# Nanobody design against a cotton peptidase A2 domain

The target is a peptidase A2 domain-containing protein from Gossypium barbadense.

Target sequence: MFVDIIVAGRGLNALVDTGASDLFMSEEMAKELGLRIEEDSGRIKTVNSESFPITGVAKGVELKLGEWTSKATIKVIPLDDYDFVVGLSLLDRLNADIHPSENYMTISDANQRYMV

Starting nanobody, numbered sequentially along the chain: QVQLQESGGGLVQAGGSLRLSCAASGRGSNLYIMGWFRQAPGKEREFVAAVTWSGRSTYYADSVKGRFTISRDNAKNTVFLQMNSLKPEDTAVYYCAGDKSFYPDNSGNTVDYWGKGTQVTVSS

Structure prediction before any mutation:
């Protein structure tokens, strides 16, 4: 399912994916939007793990979904087929109800529900 | 269980070229991220290059940009590292690495599988 969202003033068609924990954006789109991509300093490192150094973060990015607006941190990763992914962290925050067959979603903000 | 097998290492003179291969096999060996790390004697293992499943996104350590090219052939389930303009400081054991996850977790794109390594020696 896809939803229209404004990210840093640009309208994007975002994938809604409950298999994603966070907000993710392709590196190509992040560069196109002129976002400042920083190293992922919040990454948890364990003694027995090594990681590919291919994840960045963009902080303080303006989001608008219907009437809802906020600033958020977006993880910038190699997404070959998608520009932007909305994962569980935002879906839970907005108490989202997803209706795939009817191609819409409802969200809650300030005790009101919106269709997006 | 996934197994990664490197090949193509060897001895080469400075300025020369080598092509490393890493074949992935076993259940679940269709890995989203594959790539290479290397470790020289007495040094920590360091990132060299990575490529996504589609081959569209590639990443390189600064020390190898412009000299090394990573690619993959999903029909053979194999990733390649073309190493050109080799320098003595490229001498190391090169390890194939893979990450099965489409999305990174809190630790990032964690390496799930390692190969046994192949020696590359660049003589001056």
């Amino acid at each position: 399912m896809f939803v229209d969202i404004i990210v840093a003033g640009r309208g994007l068609n975002a994938l809604v994916d409950t298999g994603a924990s966070d907000l993710f954006m392709s590196e190509e789109m992040a560069k196109e939007l002129g976002l400042r991509i920083e190293e992922d300093s919040g990454r948890i490192k364990t003694v027995n793990s090594e990681s590919f150094p291919i994840t960045g973060v963009a902080k303080g990015v303006e989001l608008k979904l219907g009437e809802w607006t906020s600033k958020a941190t977006i993880k910038v990763i190699p997404l070959d087929d998608y520009d932007f992914v909305v994962g569980l962290s935002l879906l839970d925050r907005l108490n989202a109800d997803i209706h795939p067959s009817e191609n819409y979603m409802t969200i809650s903000d300030a005790n009101q529900r919106y269709m997006v | 269980q996934v197994q990664l097998q490197e090949s193509g290492g060897g001895l080469v003179q400075a300025g020369g070229s080598l092509r490393l291969s890493c074949a992935a096999s076993g259940r679940g060996s269709n890995l989203y991220i594959m790539g290479w790390f290397r470790q020289a004697p007495g040094k920590e293992r360091e990132f060299v290059a990575a490529v996504t499943w589609s081959g569209r996104s590639t990443y390189y350590a600064d020390s190898v940009k412009g000299r090394f090219t990573i690619s993959r052939d999903n029909a053979k389930n194999t990733v390649f590292l073309q190493m050109n303009s080799l320098k003595p400081e490229d001498t190391a054991v090169y390890y194939c690495a893979g990450d099965k996850s489409f999305y990174p977790d809190n630790s990032g794109n964690t390496v799930d599988y390692w190969g046994k390594g192949t020696q590359v020696t660049v003589s001056s």

All structures here are predicted, and every statement about binding is inferred from them rather than measured.

## Round 1

Problem: What happens with p.Ile33Val + p.Ser54Asn, in the binder's CDR1 and CDR2?

Solution: The variant ranks lower than the starting design, which stays. Ile33 lies against the target's Phe52 and Ile54, while Ser54 hydrogen-bonds to target Asp80. Valine may leave a gap and asparagine may fit poorly, but the variant cannot be placed reliably, so its contacts are unknown.

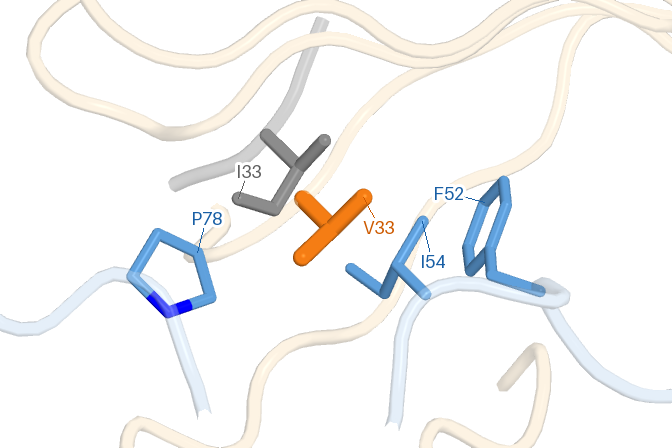
The p.Ile33Val replacement near target Phe52, Ile54 and Pro78, with the old side chain gray, the new one orange and target residues blue. Dashes in these pictures mark polar contacts in a single prediction; a bond that most other predictions lack is treated as absent in the text.

## Round 2

Problem: How does p.Ser54Tyr + p.Tyr103His, in CDR2 and CDR3, fare?

Solution: Predicted affinity decreases sharply, and the pair is dropped. Binder Tyr103 hydrogen-bonds to target Asp17 and rests among Gly19, Ala20, Phe24 and Val85. Histidine would probably fill less of that space, while tyrosine at 54 could crowd target Asp80. No dependable pose emerges, and neither replacement can be blamed alone.

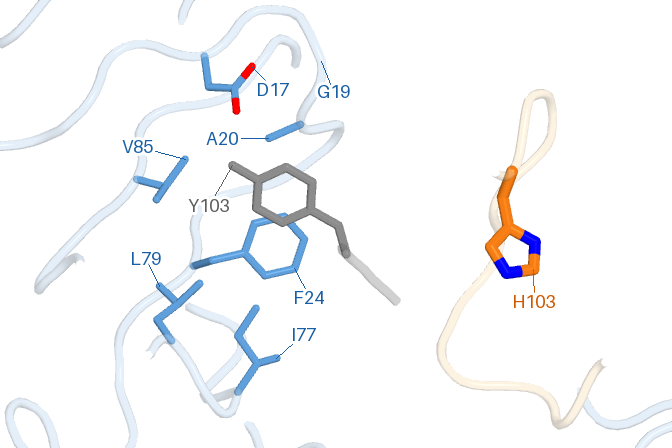
The p.Tyr103His replacement, laid onto the earlier design's pose, near target Asp17, Ala20, Phe24 and Val85.

## Round 3

Problem: What does p.Trp53Arg + p.Ser57Tyr do in CDR2?

Solution: This variant is more likely to bind, by the model, and becomes the best design so far. Ser57 only grazes target Pro78 and Asp80, whereas Tyr57 reaches Glu27 and Pro78 and hydrogen-bonds to the Leu79 backbone. Neither residue at binder position 53 makes a stable contact here. The added ring is a plausible explanation, although arginine may also suit the acidic surroundings.

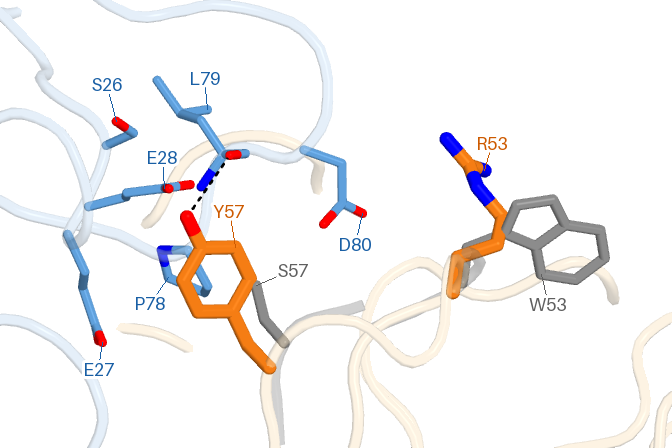
The p.Trp53Arg + p.Ser57Tyr replacements with target Glu27, Pro78, Leu79 and Asp80.

## Round 4

Problem: What follows when p.Phe102Arg exchanges a ring for a positive charge in CDR3?

Solution: Predicted affinity increases, and Arg102 is carried forward. Phe102 touches target Leu79 and Tyr82, while arginine keeps only Leu79. Elsewhere, binder Tyr32 settles against target Asp80 and hydrogen-bonds to its backbone, Thr52 regains a bond to Asp80, and Tyr57 loses its bond to Leu79. The benefit may come from a better fit along this acidic loop, since Arg102 itself forms no salt bridge.

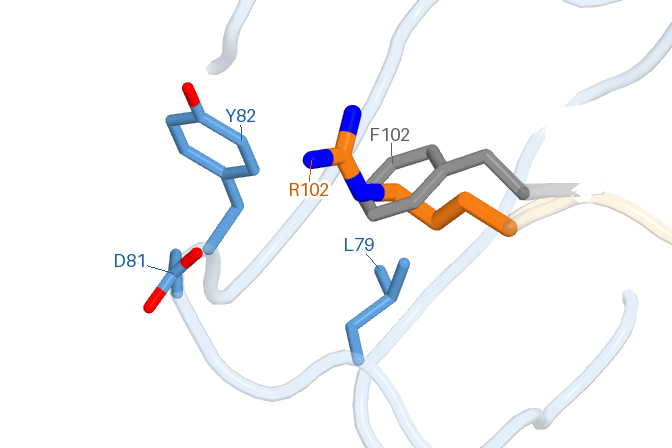
The p.Phe102Arg replacement beside target Leu79, Asp81 and Tyr82.

## Round 5

Problem: How does a larger ring in CDR2, p.Tyr57Trp, compare?

Solution: It ranks lower, so tyrosine stays. Tyr57 now spans target Glu27, Glu28, Pro78 and Leu79, and tryptophan keeps all but Leu79. Binder Tyr32 and Thr52 also lose their hold on target Asp80, suggesting that the extra bulk unsettles neighbouring contacts.

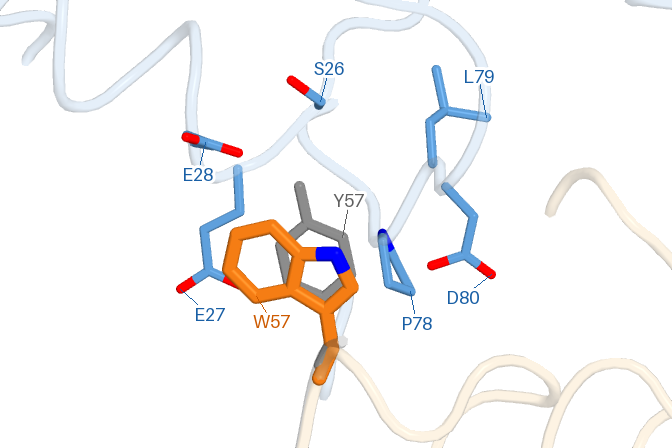
The p.Tyr57Trp replacement near target Glu27, Glu28, Pro78 and Leu79.

## Round 6

Problem: What comes of adding a side chain at the base of CDR3 with p.Gly98Val?

Solution: By the model, the variant is less likely to bind, and glycine is retained. Either residue merely brushes target Phe52. Although binder Tyr57 recovers its bond to target Leu79, Asn106 and Ser107 lose their hydrogen bonds to the backbone of target Ile44. Branched valine may restrict a loop shape that glycine allows.

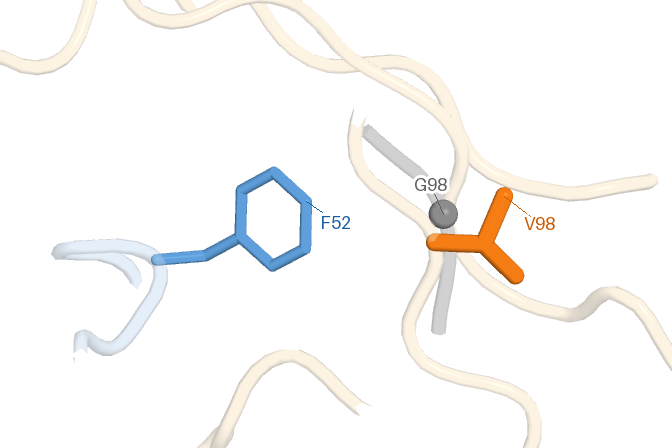
The p.Gly98Val replacement beside target Phe52.

## Round 7

Problem: Where does p.Tyr57Pro leave the design?

Solution: Predicted affinity decreases, and the replacement is discarded. Of tyrosine's partners on the target, proline keeps only Pro78. Binder Thr52 and Arg56 lose hydrogen bonds to target Asp80, and Arg56 loses its salt bridge to Glu28, while Arg102 gains one to Asp81. Proline probably both covers too little surface and distorts CDR2.

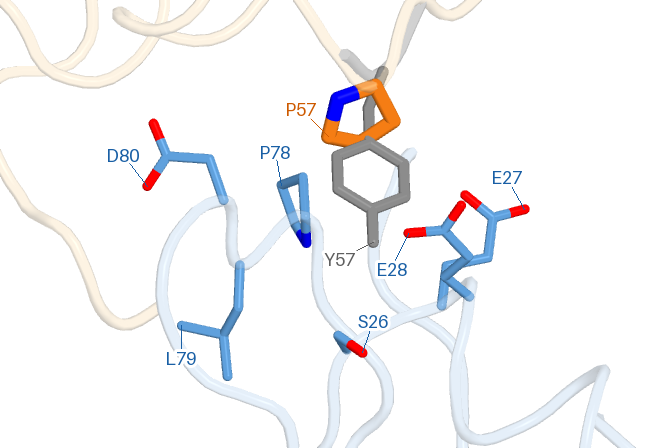
The p.Tyr57Pro replacement near target Glu27, Glu28, Pro78 and Asp80.

## Round 8

Problem: What is the effect of p.Asn109Tyr in CDR3?

Solution: The variant ranks higher and becomes the best design so far. Both residues pair their backbone with that of target Phe52 and touch Phe52 and Ile54. Tyrosine gives up asparagine's hydrogen bond to Thr55 but extends to Ile77 and Pro78. Covering this nonpolar patch seems worth more than the lost bond.

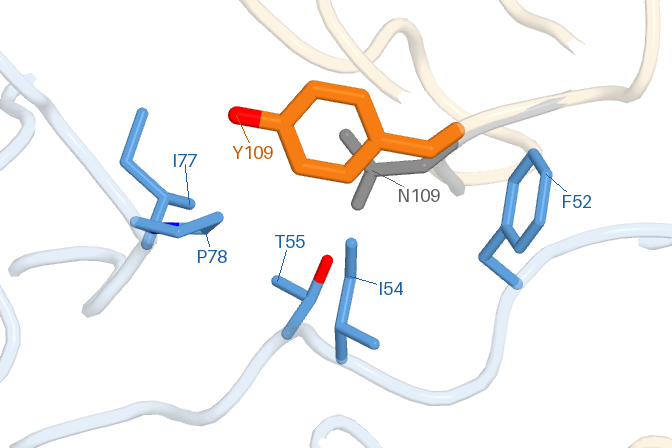
The p.Asn109Tyr replacement among target Phe52, Ile54, Thr55, Ile77 and Pro78.

## Round 9

Problem: What happens when p.Thr52Lys puts a long, charged side chain into CDR2?

Solution: The design is much less likely to bind, by the model, so threonine stays. Thr52 touches target Pro78 and hydrogen-bonds to Asp80. Lysine forms a salt bridge with Asp80 and bonds to the Pro78 backbone, and binder Arg102 gains a salt bridge to Asp81. However, binder Tyr32 loses its bonds to the Pro78 and Asp80 backbones. Lysine appears to displace Tyr32, at a cost the new charge pairs do not repay.

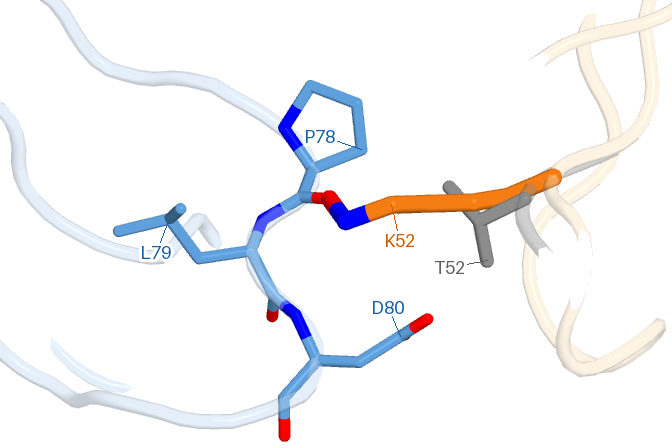
The p.Thr52Lys replacement beside target Pro78, Leu79 and Asp80.

## Round 10

Problem: How does the smaller polar residue of p.Asn106Ser fare in CDR3?

Solution: Predicted affinity is essentially unchanged, and Asn106 remains. Both side chains only skim target Arg43, so this position probably contributes little at this stage. A backbone hydrogen bond from binder Arg53 to target Asp80 disappears without evident cost.

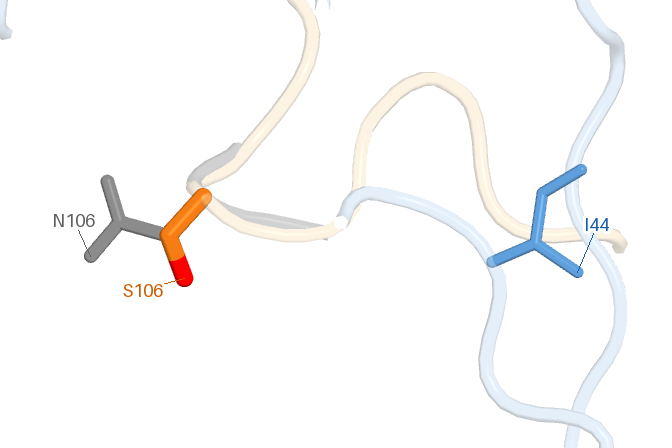
The p.Asn106Ser replacement near target Ile44.

## Round 11

Problem: What does p.Tyr59Leu, at the end of CDR2, do?

Solution: Predicted affinity decreases, and tyrosine is kept. Tyr59 hydrogen-bonds to target Glu27 and lies against Ile54 and Pro78. Leucine touches Pro53 and Pro78 but cannot bond to Glu27. Other contacts shift both ways: binder Asn106 gains a bond to target Lys75, for example, while Ile33 leaves Ile54 and Tyr109 leaves Ile77. The missing polar group may explain part of the decline.

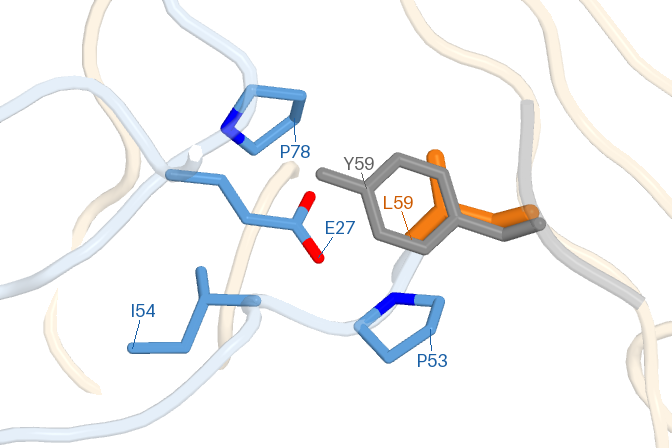
The p.Tyr59Leu replacement with target Glu27, Pro53, Ile54 and Pro78.

## Round 12

Problem: What results from a negative charge in CDR3, p.Thr110Glu?

Solution: The variant ranks about level with the best design so far and is not adopted. Thr110 hardly meets target Glu50 and Ser51, whereas glutamate hydrogen-bonds to Ser49. Such a peripheral bond may be little better than one to water.

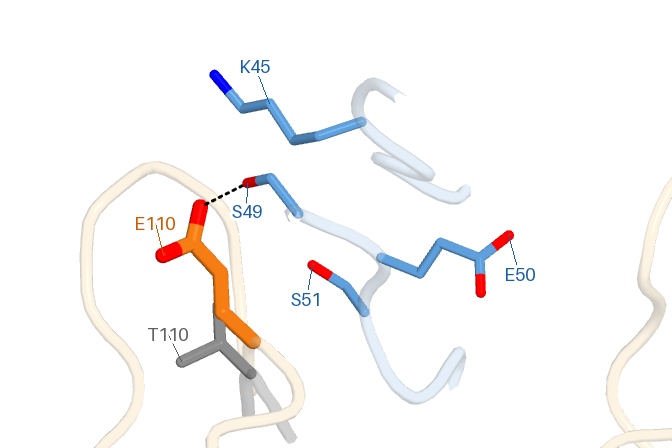
The p.Thr110Glu replacement near target Ser49, Glu50 and Ser51.

## Round 13

Problem: How does p.Tyr57Phe + p.Val111Phe, in CDR2 and CDR3, compare?

Solution: It ranks far lower, and neither replacement is kept. Phe57 loses tyrosine's contact with target Glu27. Phe111 still touches target Phe52 but lacks valine's backbone hydrogen bond to Glu50. Binder Phe37 and Ala97 come away from Phe52, and Ile33 from Ile54, although Tyr59 gains contact with Phe52 and Glu27. Crowding around Phe52 is plausible, but the replacements' effects cannot be separated.

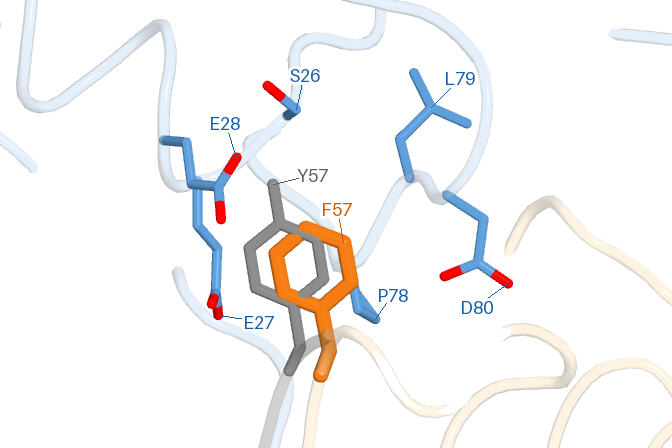
The p.Tyr57Phe replacement near target Glu27, Glu28, Pro78 and Leu79.

## Round 14

Problem: What does enlarging the ring with p.Tyr109Trp bring?

Solution: The model makes this variant less likely to bind, so Tyr109 stays. Tryptophan keeps tyrosine's contacts with target Phe52, Ile54, Ile77 and Pro78 and adds a hydrogen bond to Thr55. Binder Tyr59 also leans on target Glu27. These contacts do not explain the decline.

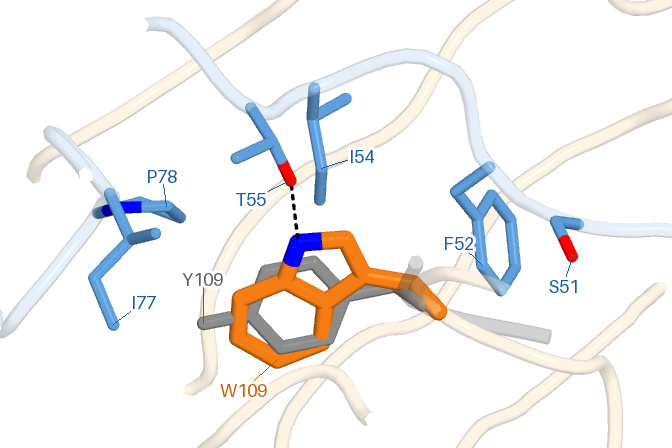
The p.Tyr109Trp replacement among target Phe52, Ile54, Thr55, Ile77 and Pro78.

## Round 15

Problem: What happens when p.Asn106Ser + p.Thr110Glu are combined?

Solution: Predicted affinity holds about steady, and the pair is not carried forward. Ser106 grazes target Gly42, Arg43 and Lys75, and Glu110 again bonds to Ser49. Binder Pro104 and Tyr109 pick up contact with target Thr55. As when tried singly, these replacements seem too peripheral to matter.

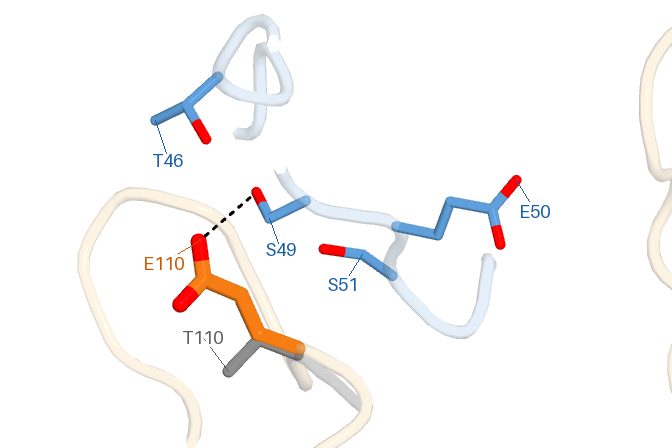
The p.Thr110Glu replacement near target Thr46, Ser49, Glu50 and Ser51.

## Round 16

Problem: How does p.Tyr59Arg fare in CDR2?

Solution: The variant is about as likely to bind, by the model, and Tyr59 stays. Arginine turns the hydrogen bond with target Glu27 into a salt bridge, bonds to the Pro53 backbone and still touches Ile54. It gives up Pro78, and binder Tyr103 loses target Leu79. Together with the leucine result, this suggests that position 59 benefits from engaging Glu27 while covering Ile54.

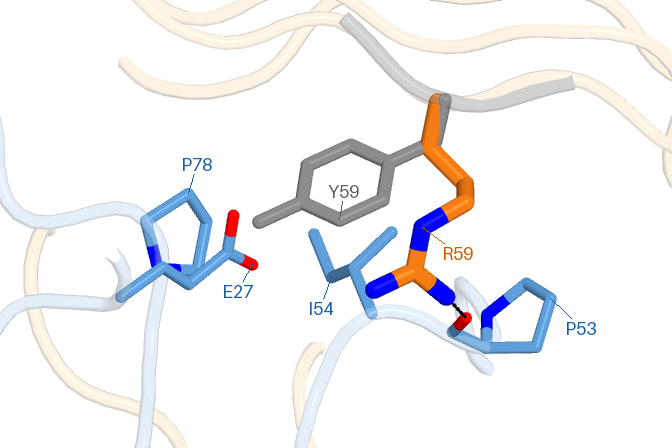
The p.Tyr59Arg replacement with target Glu27, Pro53, Ile54 and Pro78.

## The final design

The best design overall comes from round 8 and carries p.Trp53Arg + p.Ser57Tyr + p.Phe102Arg + p.Asn109Tyr. It ranks far higher than the start, and its predicted interface is moderately confident.

Final sequence: QVQLQESGGGLVQAGGSLRLSCAASGRGSNLYIMGWFRQAPGKEREFVAAVTRSGRYTYYADSVKGRFTISRDNAKNTVFLQMNSLKPEDTAVYYCAGDKSRYPDNSGYTVDYWGKGTQVTVSS

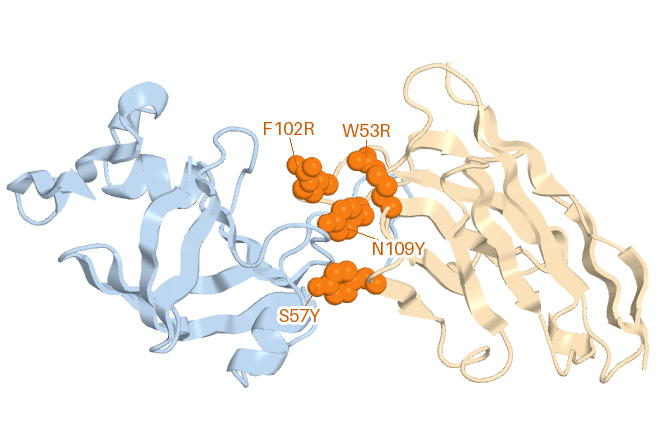
The final complex, with the target pale blue, the binder pale orange and side chains that differ from the start as orange spheres.

## What this target wants

The predictions favor a close-fitting, largely nonpolar cradle for target Phe52, built from binder Ile33, Phe37, Phe47, Ala50, Ala97 and Val111. Tyrosine at 109 extends this coverage across target Ile54, Ile77 and Pro78. Binder Tyr103 and Pro104 cover the patch around target Phe24, with Tyr103 bonding to Asp17.

Around target Asp80, the models favor hydrogen bonds from binder Tyr32 and the small Thr52 and Ser54, with arginine at 102 against Leu79. Near target Glu27 and Glu28, they favor tyrosine at 57 and either tyrosine or arginine at 59. Binder Arg45 and Arg56 supply salt bridges to target Glu50 and Glu28, while the replacements tried at 106 and 110 make little difference.

The predictions argue against lysine at binder position 52, tryptophan or proline at 57, leucine at 59, valine at 98 and tryptophan at 109. The pairs tried at 33 and 54, 54 and 103, and 57 and 111 also rank lower, with individual effects unresolved. Overall, the models favor filling open surface while preserving neighbouring contacts, and an extra hydrogen bond or salt bridge does not by itself raise predicted affinity.